# Mutating a nanobody against an XdhC family protein

The target is an XdhC family protein from *Nannocystis*, possibly a single domain of it.

Target sequence: MSRRLSLSTANLAIFTAVTAVLDGVDRRSAALATVIARTGSAPQVIGARLLLHDDGQLRGTVGGGAIEAQVLAACRAVLDDRLPRRIAAHLVRDLGMCCGGSMEVFIEHLEPPRAEAHA

Starting nanobody binder, numbered sequentially: EVQLVESGGGVVQPGGSLRLSCAASGSISNIIMMAWYRQAPGKQRELVALITSDGGTNSADSVKGRFTISRVNAKDTVYLQMNSLRPEDTALYYCYMDKREGRRLPRYWGQGTLVTVSS

Here is the predicted structure of the unmutated complex.
């Protein structure tokens, strides 16, 4: 019996981590990046996700390389100011003049509920 | 480990210019981005400008058109050219680096260099 990794399988760990933050089980905040669109021959899969916790723990990927550097910089900005970002990331810088791909990535801040003072 | 050493701070009159530099040393492979942050007395630390490993740049609205981040030799030194300086630019300026280390993205900070804009 063989098993295949799928987008749903890759995202399971991310959704588990997201749930833990939103439920307050994980007290770290995080930035969640999601590929929401692509143009041209971009190789990334719509729905691919990356999660950066505020302590630097990193889960998932949106394709590696230079595109991921842009996404991680935006995740850092989201952690710093808590404002969502939508970025267009360009995949074919070296080709400049020919058909290239780009993708759109949405990045959102996640934080746990405030810790309640017990009364 | 990574060390970041800033230089170029000082006292300058309004309308003047300064160039900050940041030298990185140690284990400096897999840099995601470098940036300058600043913190004025009694204020929160804020992003001033960043440069990603692919050469993309972004700046805070308050400094756009006046400050330019750049990198020489692409790998280990960044500059902040500050033109048309104003008294509100007075702050401690910190060099910053995100470096990917496996499944972690640790933050690296310099000790800061002081910029004072005063007549």
């Amino acid at each position: 019996m063989s098993r295949r990794l799928s987008l749903s399988t890759a995202n399971l760990a991310i959704f588990t981590a997201v749930t833990a933050v939103l439920d307050g089980v994980d007290r770290r905040s995080a930035a969640l990046a999601t590929v929401i669109a692509r143009t041209g021959s971009a190789p990334q899969v719509i729905g691919a996700r990356l999660l950066l916790h505020d302590d630097g723990q990193l889960r998932g990927t949106v394709g590696g390389g230079a595109i991921e550097a842009q996404v991680l910089a935006a995740c850092r900005a989201v952690l710093d100011d808590r404002l969502p970002r939508r970025i267009a990331a360009h995949l074919v810088r070296d080709l400049g003049m020919c058909c290239g791909g780009s993708m759109e990535v949405f990045i959102e801040h996640l934080e746990p509920p405030r810790a309640e003072a017990h009364a | 480990e990574v060390q970041l050493v800033e230089s170029g701070g000082g006292v300058v009159q309004p309308g003047g210019s300064l160039r900050l530099s940041c030298a990185a040393s140690g284990s400096i492979s897999n840099i995601i981005m470098m940036a300058w942050y600043r913190q004025a007395p009694g204020k929160q630390r804020e992003l001033v400008a960043l440069i990603t490993s692919d050469g993309g740049t972004n700046s805070a609205d308050s400094v756009k058109g006046r400050f330019t981040i750049s990198r020489v030799n692409a790998k280990d030194t960044v500059y902040l050219q500050m033109n048309s300086l104003r008294p509100e630019d007075t702050a401690l300026y910190y060099c910053y680096m995100d470096k990917r280390e496996g499944r972690r993205l640790p933050r690296y900070w310099g000790q800061g260099t002081l910029v004072t804009v005063s007549s």

All structures and changes in binding described here are computational predictions, not observations.

## Step 1: T52L/R103D

The binder's T52, in CDR2, grazes target A69, Q70 and A73, while its R103, in CDR3, forms a backbone hydrogen bond with target L58.

Predicted affinity is higher, and this variant becomes the incumbent, the best design so far. The new leucine packs against target Q70, although binder D54 loses its hydrogen bond there. D103 keeps the backbone bond, which needs no particular side chain. The added packing may help, but neither mutation is tested alone.

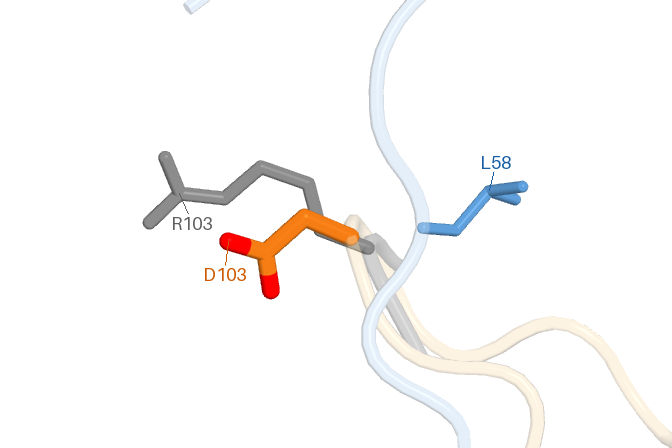
R103D beside target L58, with the old side chain gray, the new one orange and target residues blue. These views use one predicted model apiece and draw its polar contacts as dashes; the text counts only contacts that most of the models share.

## Step 2: L52S/P106V

Binder L52 rests on target Q70, and P106 in CDR3 lightly touches target R76.

The pair outperforms the incumbent in silico and replaces it. The binder shifts: S52 packs on target A66, M33 on target A69, and D103 hydrogen-bonds to target Q57, while I32 and R100 lose contacts. V106 remains peripheral. A smaller residue at 52 may let CDR2 settle differently against the helix.

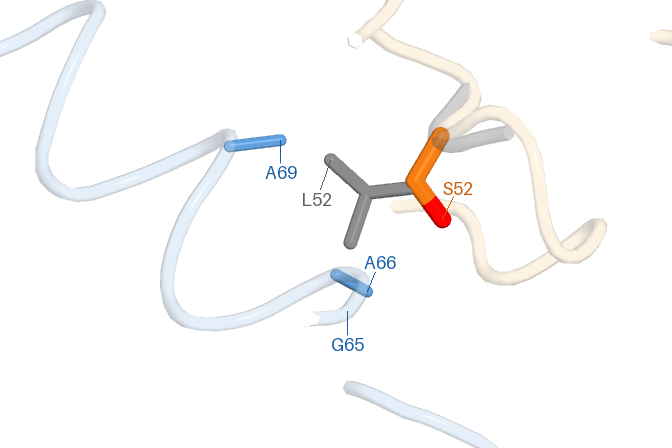
L52S near target G65, A66 and A69, with the old binder laid onto the new pose.

## Step 3: D54G/L105I

In CDR2, D54 lies against target G65. In CDR3, L105 packs on target L52, L72 and R76, and its backbone hydrogen-bonds to target G56 and R76.

Predicted affinity is much lower. G54 makes no steady contact. I105 keeps the G56 bond but packs on target L58 instead of leucine's partners. Branching nearer the backbone may fit this hydrophobic site poorly, and glycine may loosen CDR2.

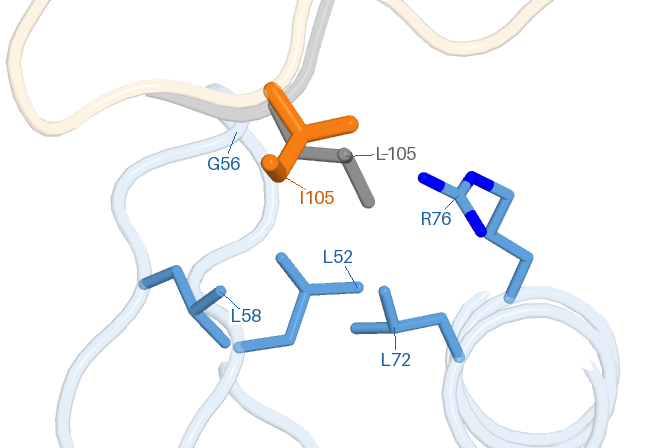
L105I among target L52, G56, L58, L72 and R76.

## Step 4: L50D/T57G

Within CDR2, L50 packs against target A69 and Q70, and T57 brushes target D94 and L95.

The change is computed to be strongly unfavorable. Neither new residue holds a contact, and binder D103 loses its bond to target Q57. Aspartate probably makes a poor substitute for leucine against a partly nonpolar helix face.

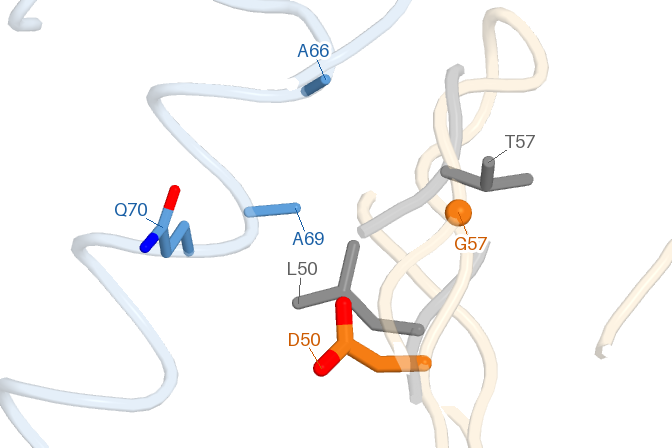
L50D/T57G with target A66, A69 and Q70.

## Step 5: T57A/R107Y

Binder T57 sits at the margin of the interface. R107, in CDR3, packs against target R76 despite their shared positive charge.

The calculation heavily disfavors this pair. Neither A57 nor Y107 engages the target steadily, and binder L105 loses its packing on target L72 and its bond to target R76. Relieving the like-charge pairing apparently does not compensate for disturbing CDR3.

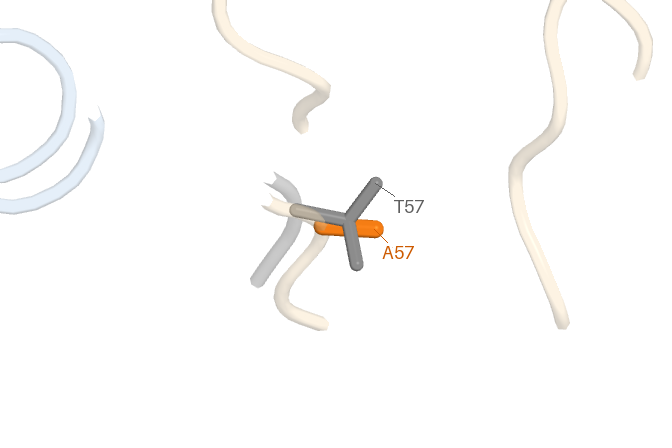
T57A, with no target residue close enough to be drawn.

## Step 6: L50Y/Y96D

Binder L50 covers target A69 and Q70, while Y96, in CDR3, hydrogen-bonds to target R76.

This variant is far inferior by the score. The pose shifts, Y50 packs on target A73, and binder S52 leaves target A66. D96 finds no steady partner. Aspartate could complement arginine's charge, but is probably too short to reach from here.

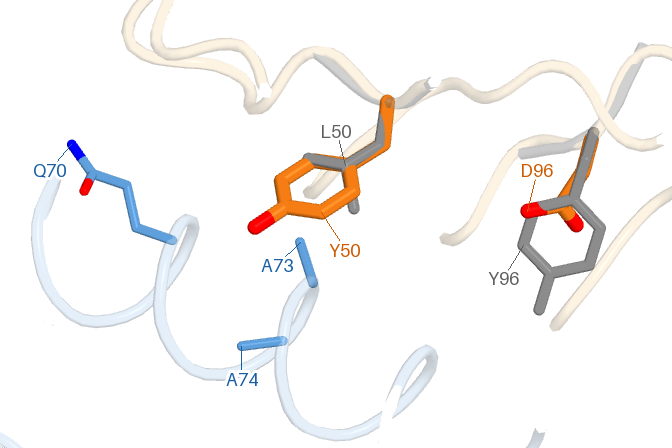
L50Y/Y96D with target Q70, A73 and A74, the old binder laid onto the new pose.

## Step 7: L50F/R107K

Both mutations conserve chemical character: binder L50 is a hydrophobic contact for target A69 and Q70, and R107 a cation lying on target R76.

Predicted affinity is lower. F50 keeps leucine's partners and adds target A66, K107 stays on target R76, and binder T57 gains a backbone bond with target L95. These contacts do not explain the decline.

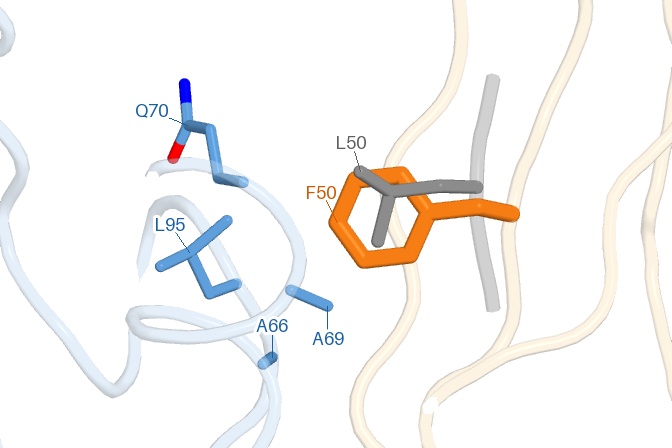
L50F with target A66, A69, Q70 and L95.

## Step 8: D54L/D98E

Binder D54 touches target G65, and D98 in CDR3 forms a salt bridge with target R76.

The variant underperforms badly in silico. No reliable pose emerges, so its contacts cannot be read. A longer acid might misalign the salt bridge, or leucine might suit the CDR2 turn poorly.

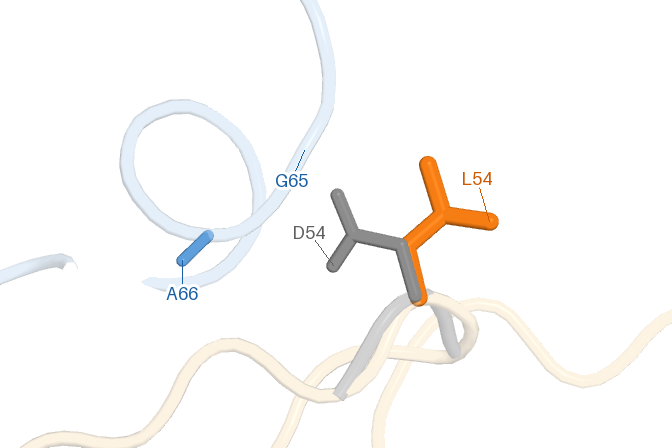
D54L near target G65 and A66, with the variant laid onto the earlier design's pose.

## Step 9: D54A/R107W

The residues replaced are D54, against target G65, and R107, against target R76.

The calculation disfavors the combination. A54 has no lasting contact. W107 packs on target G56 and R76, but binder L105 loses its backbone bond to R76. As with tyrosine in step 5, an aromatic ring at 107 may unsettle that neighboring bond.

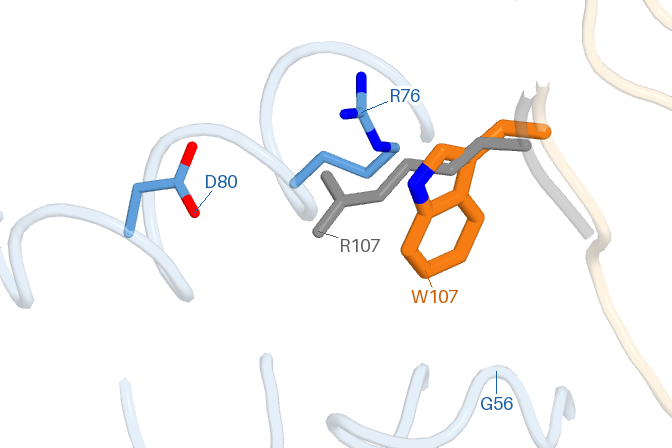
R107W with target G56, R76 and D80.

## Step 10: D54E/R100Y

Binder D54 contacts target G65, whereas R100 in CDR3 only skims target L58.

Predicted affinity is essentially unchanged, and the incumbent stays. The pose, however, is different: E54 forms a salt bridge with target R38 and packs on target V45, while Y100 meets target I36 and F106. The tie therefore says little about either residue at the original site.

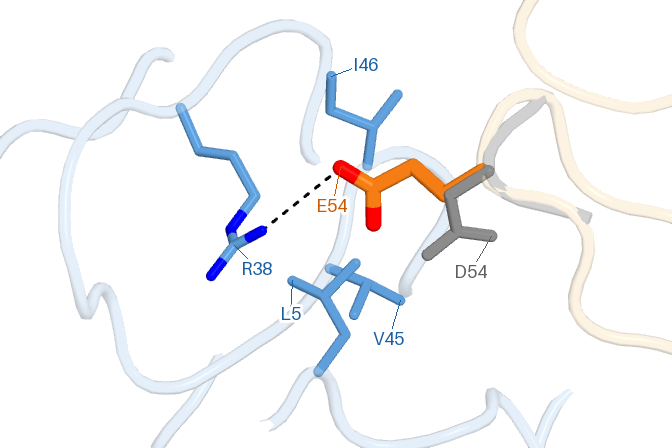
D54E with target L5, R38, V45 and I46, the old binder laid onto the new pose.

## Step 11: M33Y/N58S

M33, in CDR1, packs on target A69. N58, in CDR2, has only glancing contact with target Q70 and D94.

This design is superior by the score and becomes the incumbent. Y33 spans target A69 and A73, and S58 packs on target Q70. Small alanines leave a shallow surface that plausibly suits a flat ring, though either mutation could supply the gain.

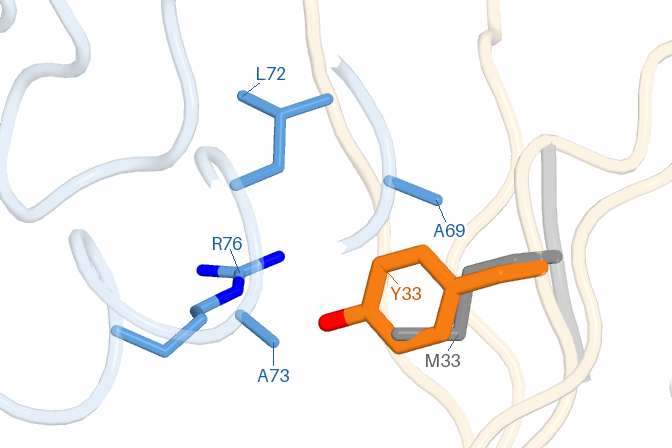
M33Y with target A69, L72, A73 and R76.

## Step 12: D54E/L105F

Binder D54 still rests on target G65, and L105 lies among target L52, L72 and R76.

Predicted affinity is far lower. E54 merely grazes target G65 and A66. F105 retains leucine's packing and backbone bonds and adds target L58, so lost CDR3 contacts are not the explanation. The ring may crowd the site, or glutamate may be the liability.

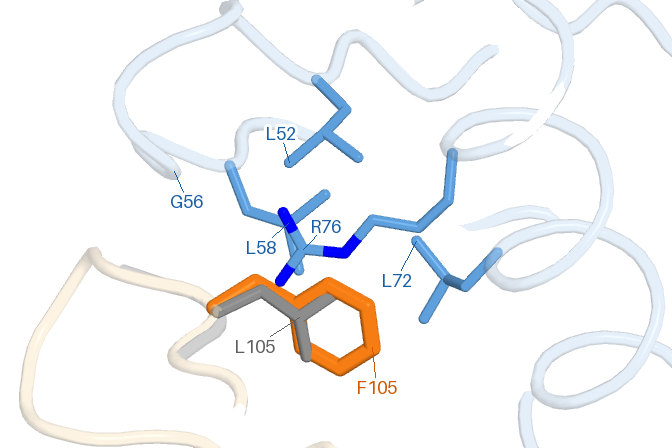
L105F among target L52, G56, L58, L72 and R76.

## Step 13: S52L/G56V

Both binder positions face target A66, S52 packing against it and G56 only just reaching it.

The result is computed to be markedly unfavorable. L52 packs on target A69 and Q70, and V56 on target R93. The pose shifts, separating Y33 from target A69, D54 from target G65 and D103 from target Q57. Together with step 2, this suggests that added bulk here displaces CDR2.

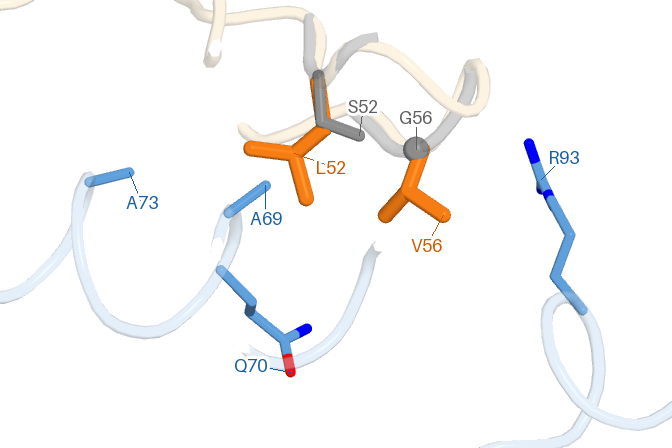
S52L/G56V with target A69, Q70, A73 and R93, the old binder laid onto the new pose.

## Step 14: Y96R/R104F

Binder Y96 hydrogen-bonds to target R76. R104, in CDR3, lies near target R28, packs on target G56 and Q57, and holds target D55 through a salt bridge and a bond to its backbone.

The variant underperforms the incumbent in silico. R96 brings positive charge against target R76. F104 packs on target D55, G56 and Q57 but cannot make arginine's polar bonds. Both mutations probably weaken polar complementarity.

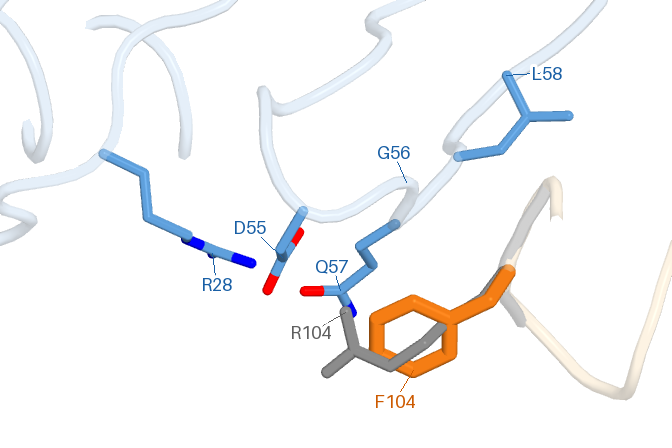
R104F with target R28, D55, G56, Q57 and L58.

## Step 15: S52H/L105S

Binder S52 sits on target A66, while L105 provides both hydrophobic packing and backbone bonds.

Predicted affinity is lower. H52 packs on target G65 and A66, and binder D54 loses G65. S105 keeps the backbone bonds and adds a hydrogen bond to target R76, while Y96 loses its own. The new bond probably cannot replace leucine's vanished packing.

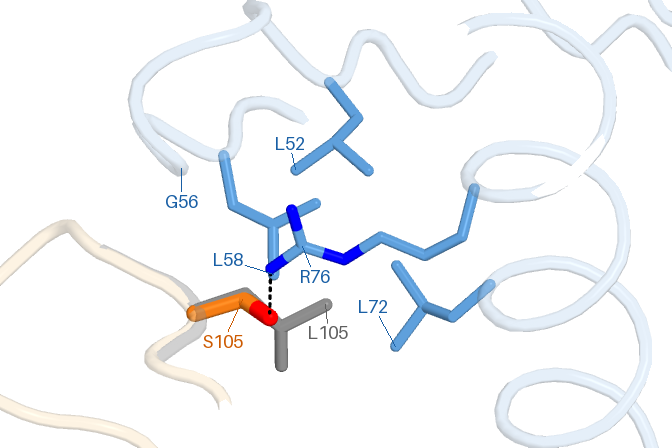
L105S among target L52, G56, L58, L72 and R76.

## Step 16: S52D/L105F

Again the starting contacts are binder S52 on target A66, and L105 on target L52, L72 and R76.

The calculation strongly disfavors the pair. D52 packs on target A66 and hydrogen-bonds to its backbone, but binder D54 leaves target G65. F105 packs on target L58 and L72, and binder D103 loses its backbone bond with L58. Two large declines with F105 suggest a poor fit, although neither isolates it.

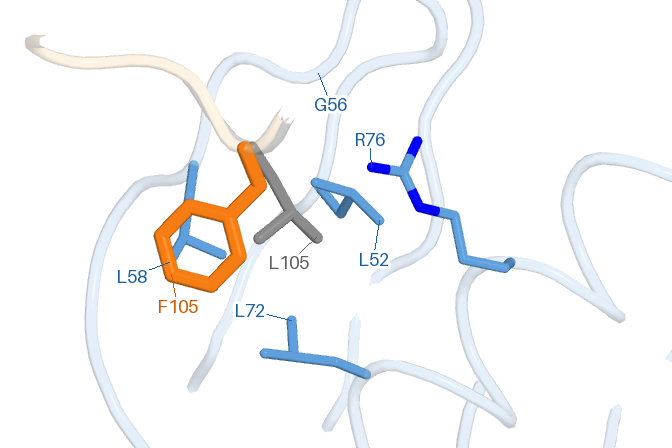
L105F with target L52, G56, L58, L72 and R76.

## What the target asks of a binder

The best design comes from step 11 and carries M33Y/T52S/N58S/R103D/P106V. Its predicted affinity is much higher than that of the start, and its interface is modelled with confidence.

Final sequence: EVQLVESGGGVVQPGGSLRLSCAASGSISNIIYMAWYRQAPGKQRELVALISSDGGTSSADSVKGRFTISRVNAKDTVYLQMNSLRPEDTALYYCYMDKREGDRLVRYWGQGTLVTVSS

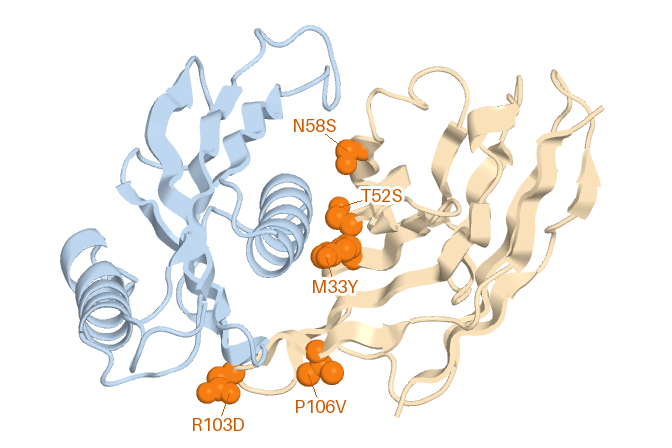
The final complex, with the target pale blue, the binder pale orange and side chains that differ from the start as orange spheres.

Because every step pairs two mutations, individual preferences are inferences. The predictions favor a CDR3 that hydrogen-bonds through its backbone to target G56 and L58, with leucine at 105 packing on target L52, L72 and R76. Around it, they favor R104 for target D55, D103 for target Q57, and Y96, D98 and R107 for target R76.

Along the target helix, they favor a flat aromatic at binder position 33 over A69 and A73, leucine at 50, small serines at 52 and 58, and aspartate at 54 beside target G65.

The calculations discourage added bulk at binder positions 52 and 56, charge or rings at 50, aromatics at 107, and replacing L105 or the polar partners of target D55 and R76. Extra contacts alone are a poor guide, since several variants gain them while losing predicted affinity.